# Fitting a helical minibinder to PilR

The surface covered by this binder lay on the response regulatory domain of PilR, a response regulator from Pseudomonas aeruginosa. It spanned two helices and the strand and loops near them, mixing nonpolar side chains with charged groups and exposed backbone. All structures and binding outcomes described here were computed rather than measured.

Target sequence: KALIVDDEPDIRELLEITLGRMKLDTRSARNVKEARELLAREPFDLCLTDMRLPDGSGLDLVQYIQQRHPQTPVAMITAYGSLDTAIQALKAGAFDFLTKPVDLGRLRELVATAL

Starting binder, 79 residues: NEEEREEELKKLKERLFYILDLLEELKDEDEEELLDIAREASRIVFRFVKSKNGFSYSAKKLEKIIEFVEEMKEEEEEQ

Predicted complex (target, then binder):
Amino acid sequence: KALIVDDEPDIRELLEITLGRMKLDTRSARNVKEARELLAREPFDLCLTDMRLPDGSGLDLVQYIQQRHPQTPVAMITAYGSLDTAIQALKAGAFDFLTKPVDLGRLRELVATAL
Amino acid sequence: NEEEREEELKKLKERLFYILDLLEELKDEDEEELLDIAREASRIVFRFVKSKNGFSYSAKKLEKIIEFVEEMKEEEEEQ
């Protein structure tokens, strides 16, 4: 089961469909608050979060998950594919990152690493 | 034991952060290649955390990445 955190409905839908084809159940959140509520309610095998969310940073969510849900691997998905952004995500505790547009091959590898 | 495992994780993270610092210094290189190296290094540490690989194997893989990136940095400095 995977948690998808992105405020763009098209991105959430793309990830839900793609992960579904990989036989993962998904839950989606539009912001940090919704993501925290879902994480408190049920366990997840993977979290994919956008860097920028309406009510906070995806980096803050990565740190929250590492602190409160250390068994849940977290990866960042971002439109800002700069090296600096990727390094920030990895130093915050993400195990991997993807850039938009999402490469299916890299997403498959990311899921395999998490599981 | 758990204390030994925590120390092993600390050592792997130190190598990961060193690799990431070196990659930041190579910003004039092909960013896609640098991103792939960062991703590979991070996944090595993650697999150790998930108990899929042992410390010796993980440390050796990170050292090979360090050698590769240090060689890239030497080549950049010689230009």
């Amino acid at each position: 089961k995977a948690l998808i955190v992105d405020d763009e409905p098209d991105i959430r839908e793309l990830l839900e469909i793609t992960l579904g084809r990989m036989k993962l159940d998904t839950r989606s959140a539009r912001n940090v608050k919704e993501a925290r509520e879902l994480l408190a309610r049920e366990p997840f095998d993977l979290c994919l979060t956008d860097m920028r969310l309406p009510d906070g940073s995806g980096l803050d969510l990565v740190q929250y998950i590492q602190q409160r849900h250390p068994q849940t691997p977290v990866a960042m998905i971002t439109a800002y594919g700069s090296l600096d952004t990727a390094i920030q995500a990895l130093k915050a505790g993400a195990f991997d990152f993807l850039t938009k547009p999402v490469d299916l091959g890299r997403l498959r590898e990311l899921v395999a690493t998490a599981l | 034991n758990e204390e030994e495992r925590e120390e092993e994780l600390k050592k792997l993270k130190e190598r990961l952060f060193y690799i990431l610092d070196l990659l930041e210094e190579l910003k004039d290189e092909d960013e896609e290649e640098l991103l792939d190296i960062a991703r590979e290094a991070s996944r090595i540490v993650f697999r150790f955390v998930k108990s899929k690989n042992g410390f010796s194997y993980s440390a050796k893989k990170l050292e090979k990445i360090i050698e590769f990136v240090e060689e890239m940095k030497e080549e950049e400095e010689e230009q």

In the starting model, binder helix 1 lay against target I87, L90 and K91. Binder helix 2 ran from target L83 across F97, D96 and F95 toward T113, and the following loop reached the end of the target chain. Each trial edited the reference, meaning the best binder so far, and was judged against it.

## The two contact helices and the adjoining loop

In trial 1, the predicted consequence of F17Y+K27R+R43T was preserved binding. Tyrosine at position 17 rested on target K91 as phenylalanine had, and position 27 had no lasting partner in either form. T43 gave up the arginine's salt bridges to target D96 and E109, which suggested that these charge pairs were worth little overall, as is common where water competes for them. The starting design remained the reference.

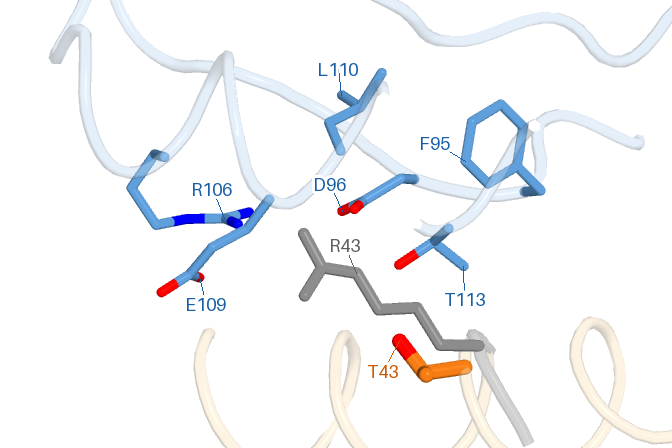
R43T near target D96, E109 and T113, with the old side chain in gray, the new one in orange and target residues in blue. The close-ups each come from a single predicted structure, whose polar contacts are dashed; some don't hold up in repeat predictions, and the text doesn't count them.

In terms of predicted binding, L20F+L35M+R43H made the binder of trial 2 superior to the reference. F20 presented a larger surface to the same target residues, I87, L90 and K91. The unbranched, flexible M35 kept the leucine's contacts with target L83 and F97 and also reached G81, S82 and A86. H43 traded the arginine's salt bridges for a hydrogen bond to target D96, fitting against F95 and T113. Closer packing plausibly explained the gain, though no edit could be credited alone. All three were carried forward.

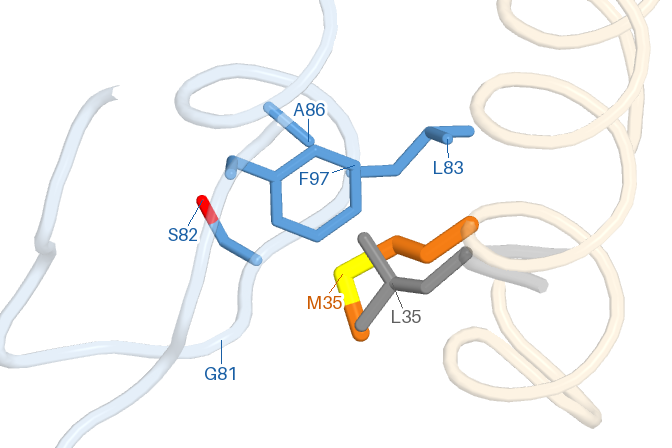
L35M beside target G81, S82, L83, A86 and F97.

In trial 3, M35L+R39V+F46N was computed to reduce binding sharply. L35 retained only target A86 and F97. The short V39 lost the arginine's salt bridge to target D96 and its hydrogen bond to the F97 backbone. N46 bonded to the target T113 backbone but no longer covered P73 and A114 as the phenyl ring had. Contact thinned all along helix 2, and the edits were dropped.

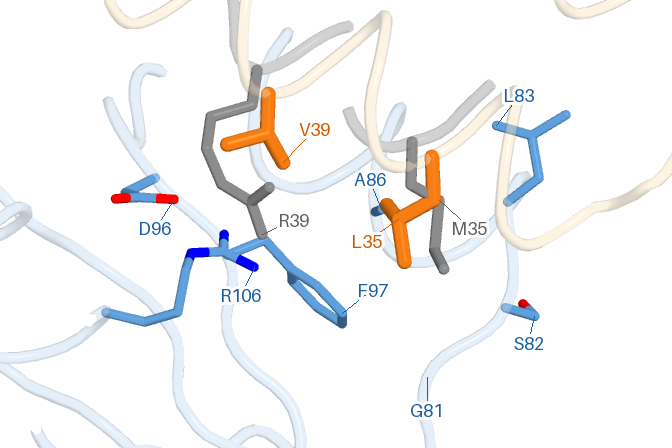
M35L+R39V with target L83, A86, D96, F97 and R106.

Trial 4 brought E24Q+K50R+K52R: a better binder, by prediction. E24 had held a negative charge close to target D84, whereas the neutral Q24 formed a hydrogen bond with it and still touched I87. Position 50 switched its backbone partner from target A114 to Q71. R52, with more hydrogen bond donors than lysine, engaged the target backbone at T113 and A114 as well as L115. Binder E31 also gained a bond to the target L83 backbone. Relief of repulsion and the new bonds may both have helped, and this design became the reference.

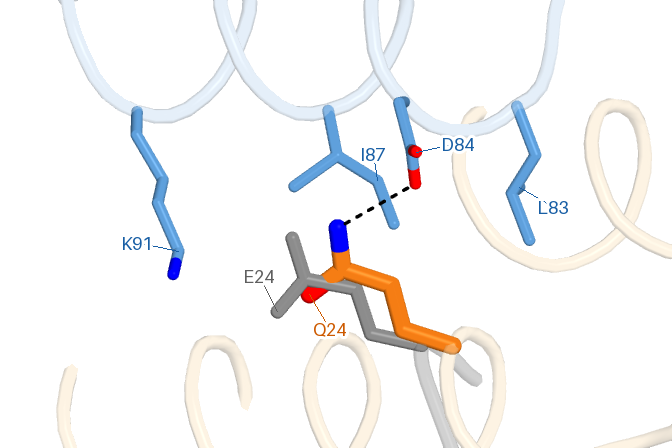
E24Q beside target L83, D84, I87 and K91.

The modelled outcome of Q24R+M35L+R50L in trial 5 was a loss of binding strength. R24 formed a salt bridge with target D84 but also approached the positive K91. L35 withdrew from target G81, S82 and A86, and L50 could not replace the arginine's hydrogen bond to the target Q71 backbone. The new salt bridge apparently did not offset these costs, so the reference stood.

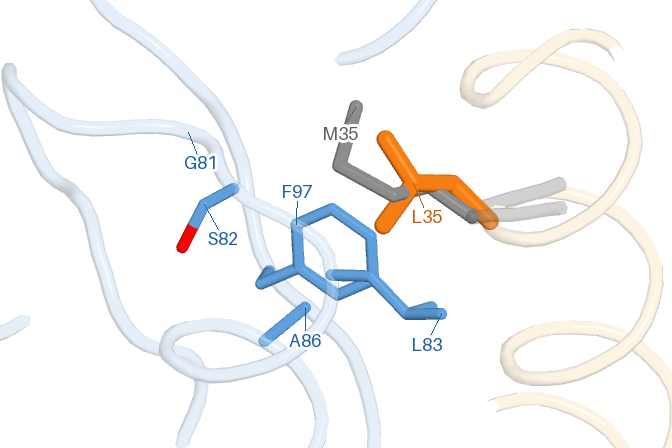
M35L beside target G81, S82, L83, A86 and F97.

## Helix 2 and the central patch

For trial 6, the expected consequence of D36E+H43K was weakened binding. The longer E36 kept the salt bridge to target R106. K43 paired with target D96 but lacked the histidine's packing against F95 and T113, and binder S42 lost its bond to the target F95 backbone. A fitted ring may have suited this site better than a flexible charge, although D36E could have contributed. Neither edit was kept.

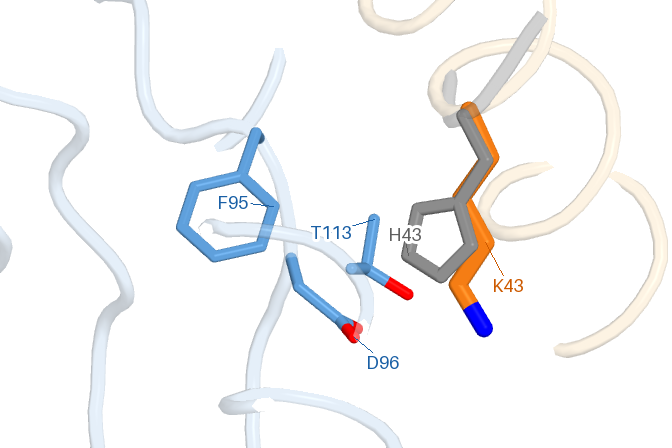
H43K with target F95, D96 and T113.

As a partner for PilR, the A38W+S42W+R52Y binder of trial 7 was predicted to be far inferior to the reference. It could not be placed reliably on the target, so its contacts were unknown. In the reference, the small A38 and S42 faced target L90, with S42 also bonded to the target F95 backbone. Two tryptophans probably overfilled this space, and tyrosine was unlikely to reproduce the backbone bonds of R52. The edits were discarded.

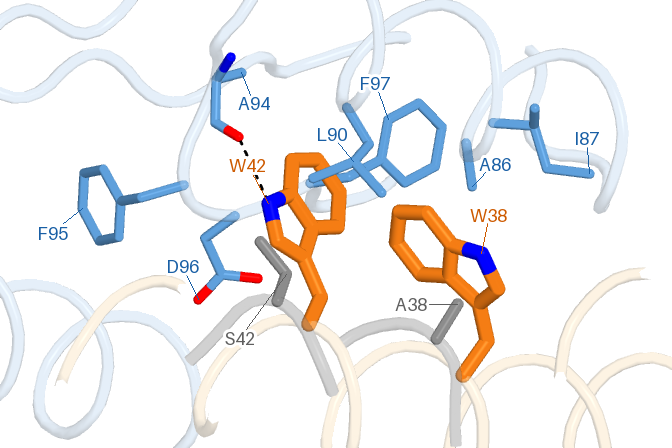
A38W+S42W with target A86, I87, L90, F95 and F97.

In trial 8, F17Y's position was edited again, this time as F17Q+M35Q, which reduced computed binding. Q17 only grazed target K91, where the ring had rested. Q35 still touched target L83 and F97 and bonded to the G81 backbone, but lost S82 and A86. Glutamine resembles methionine in length, yet its amide is costly to remove from water, a possible drawback in this largely nonpolar patch. The reference was unchanged.

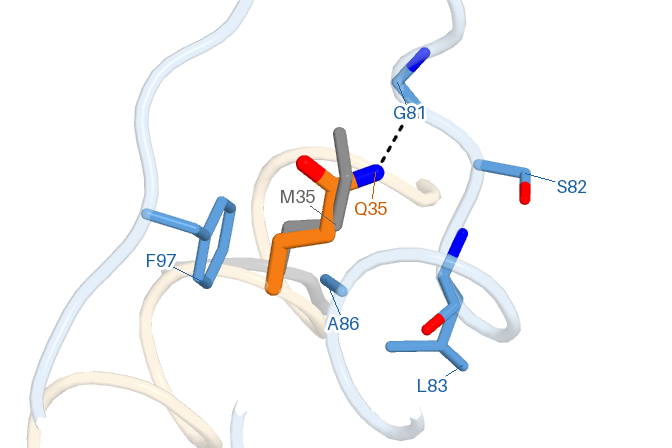
M35Q beside target G81, S82, L83, A86 and F97.

## The rim and the helix 1 face

Trial 9 introduced E33R+E77D: a better binder in the prediction. Neither position 33 in helix 2 nor position 77 in helix 3 held a steady contact with PilR before or after. The only addition was binder E31 settling against target S82, which had also occurred in trial 5, so the contacts did not explain the gain. Both edits entered the reference.

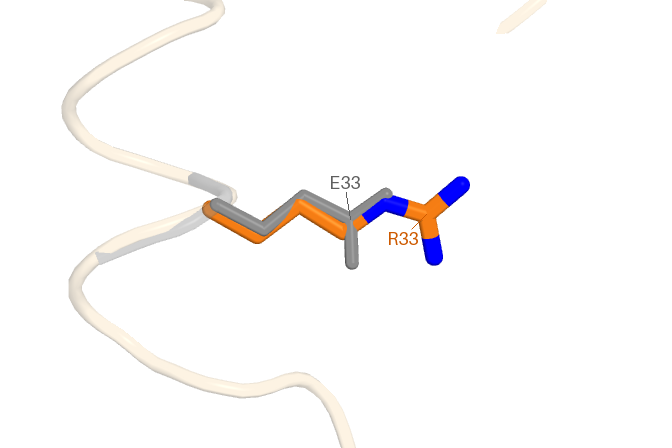
E33R, with no target residue near enough to be drawn.

The predicted outcome of F20L+Q24V+A38V for engagement of the target, in trial 10, was a large loss. L20 kept target I87 and K91 but no longer reached L90, while V24 lost the hydrogen bond to target D84 and most of the contact with I87. V38 did meet target L90, but farther along, binder H43 and R52 lost some contacts, perhaps because the helices sat differently. None of the edits was retained.

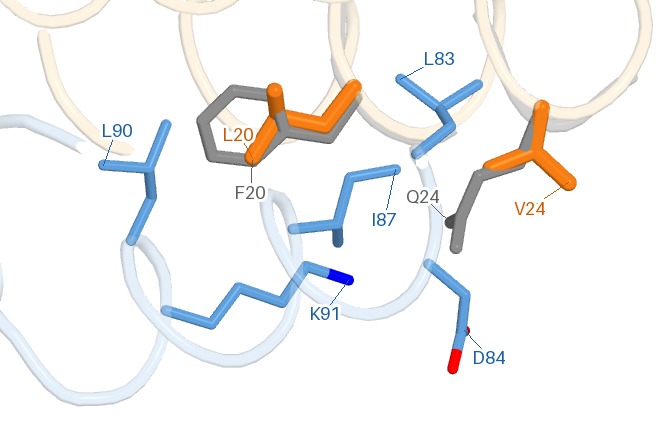
F20L+Q24V facing target L83, D84, I87, L90 and K91.

In trial 11, the computed consequence of L22I+E32Q+I44T was essentially unchanged binding. Positions 22 and 44 had no stable target partner with either side chain. Q32 gave up the glutamate's salt bridge to target R106, which seemed dispensable while binder D36 still paired with that arginine. The reference stayed as it was.

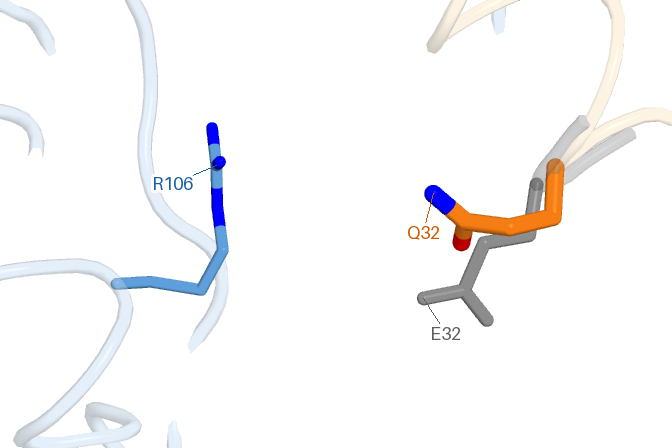
E32Q near target R106.

## Around target F95, D96 and R106

In terms of modelled binding, R39Q+S42Q+F46V left the binder of trial 12 inferior to the reference. Q39 made hydrogen bonds to target D96 and the F97 backbone but could not form a salt bridge. Q42 preserved the serine's bond to the target F95 backbone, so some extra length could fit there. V46 touched only target F95, leaving P73, T113 and A114, and binder H43 lost packing too. The missing charge and ring were both plausible causes, and the edits were set aside.

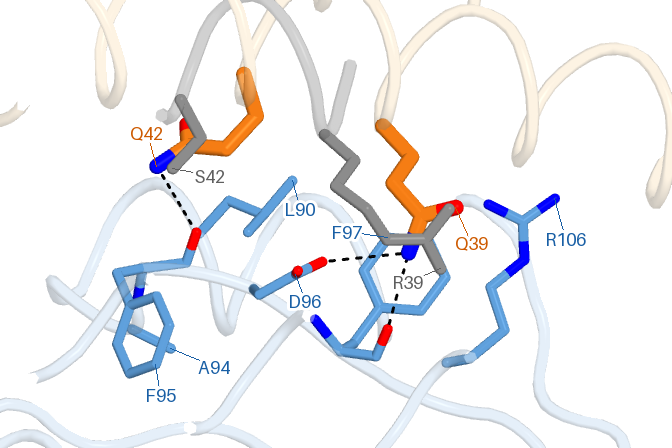
R39Q+S42Q with target L90, F95, D96, F97 and R106.

In trial 13, R39H+F46L+R47I greatly reduced predicted binding. H39 bonded to target D96 but lost the arginine's salt bridge and its hold on target F97. L46 reached target F95 and T113 without P73 or A114, and I47 lost only a glancing contact with target T113. The backbone bonds made by binder S42 and R50 also disappeared. Shorter side chains at 39 and 46 again seemed unable to span their sites, and the reference stood.

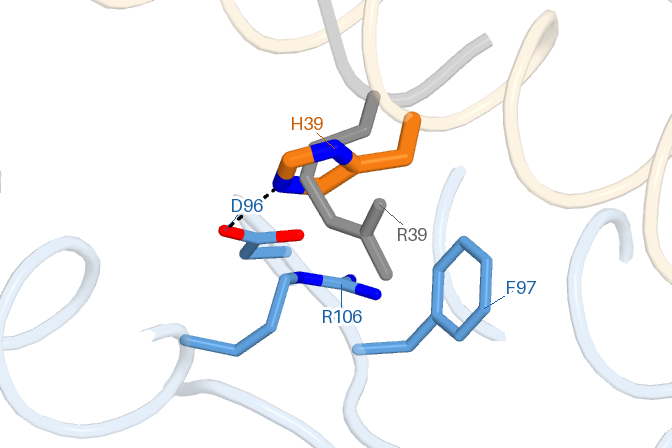
R39H beside target D96, F97 and R106.

Trial 14 tested L16M+R47H: no real change in expected binding. Position 16 in helix 1 stayed out of steady contact, and H47 brushed target T113 as lightly as arginine had. This tolerance at 47 hinted that the preceding loss had come mainly from positions 39 and 46. The edits were not adopted.

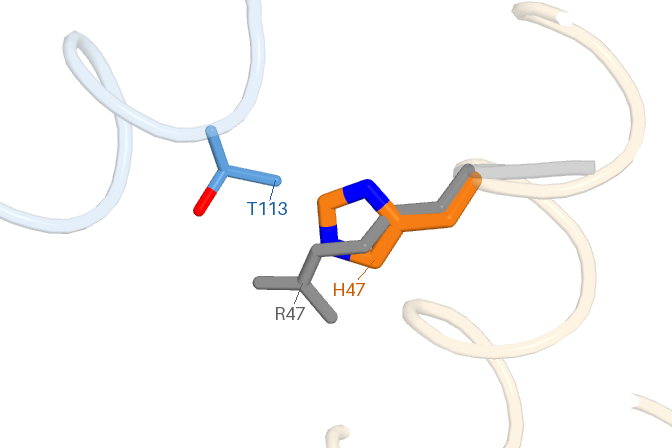
R47H near target T113.

The computed outcome of L23K+E32V+D36E in trial 15 was a large loss of binding strength. K23 brought a charge to the edge of the nonpolar target residues L83 and I87. V32 lost its salt bridge to target R106 while E36 kept one, and binder R39 lost its bond to the target F97 backbone. Since removing the charge at 32 had been tolerated in trial 11, likelier causes were the lysine, valine's poor fit to a helix, or D36E, which had also featured in trial 6. All three edits were dropped.

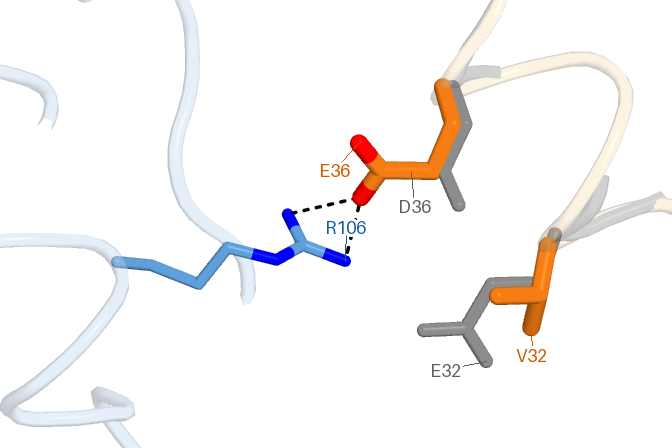
E32V+D36E near target R106.

## The patch at target P73 and the periphery

In trial 16, the predicted consequence of F20V+F46M was much weaker binding. V20 held only target I87, losing L90 and K91. M46 kept target F95 and T113 but missed P73 and A114, and binder E31 lost its hold on target S82 and the L83 backbone. New contacts from binder H43 and R50 did not compensate. Both replacements were nonpolar, which suggested that size and shape mattered at one or both sites. Neither was kept.

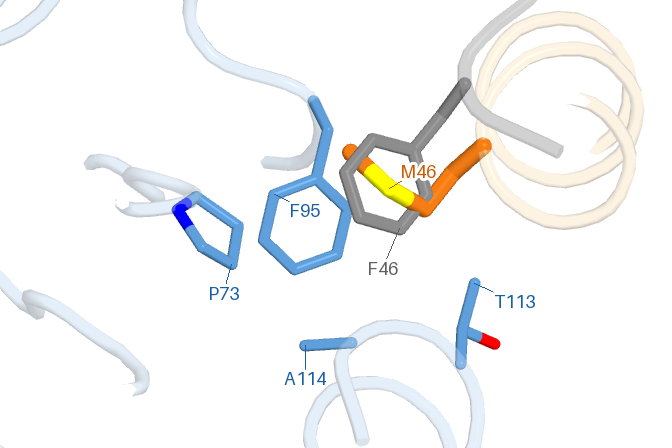
F46M with target P73, F95, T113 and A114.

For binding PilR, M35F+F46L+R50W in trial 17 was modelled as far inferior to the reference. The rigid F35 touched target A86 and F97 but lost the methionine's contacts with G81, S82 and L83. L46 retained only target F95. W50 covered target P73 and A114 in place of bonding to Q71, while binder R39, S42 and H43 each lost a central contact. Adding rings elsewhere apparently could not make up for these losses, and the edits were discarded.

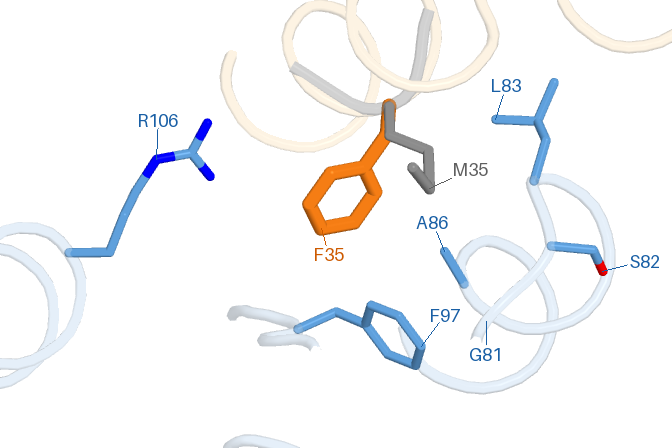
M35F with target G81, S82, L83, A86 and F97.

In trial 18, E6A+E63N+M72L did not appreciably alter predicted binding. These binder positions, in helices 1 and 3, had no lasting target contact before or after. Binder R52 lost its backbone bonds while R50 gained contacts with target P73 and A114, suggesting that this edge allowed more than one arrangement. The reference was retained.

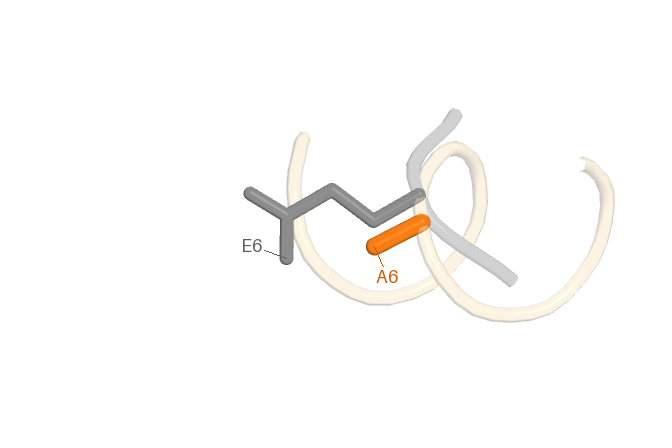
E6A, with no target residue close enough to appear.

## What the PilR surface asks of a binder

The best design came from trial 9 and carried L20F+E24Q+E33R+L35M+R43H+K50R+K52R+E77D. It was predicted to bind far better than the start, with a confidently modelled interface.

Final binder: NEEEREEELKKLKERLFYIFDLLQELKDEDEERLMDIAREASHIVFRFVRSRNGFSYSAKKLEKIIEFVEEMKEEEDEQ

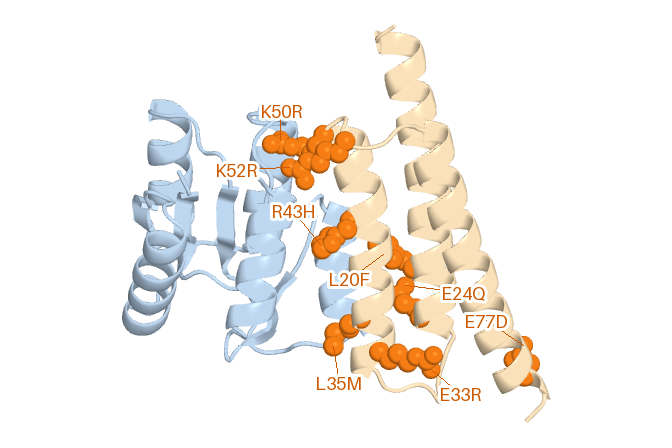
The whole final complex, with the target in pale blue, the binder in pale orange and side chains that differ from the start as orange spheres.

The predictions favored three nonpolar anchors on the binder: phenylalanine at 20 against target I87, L90 and K91; flexible methionine at 35 between target G81 and F97; and phenylalanine at 46 across target P73, F95, T113 and A114. Because edits always came in groups, these assignments remained inferences.

Between the anchors, the favored binder had a long, positive R39 and a compact H43 ring at target D96, with small residues at 38 and 42, the latter bonding to the target backbone. At the edges it had a neutral amide at 24 beside target D84, aspartate at 36 facing target R106, and arginines at 50 and 52 near exposed backbone. Binder F17 and D21 met target K91 through packing and charge, respectively.

The predictions argued against shrinking the aromatic anchors, replacing M35 with a branched, polar or rigid side chain, shortening R39, or crowding positions 38 and 42 with large rings. They also gave no support to trading close packing for an extra salt bridge.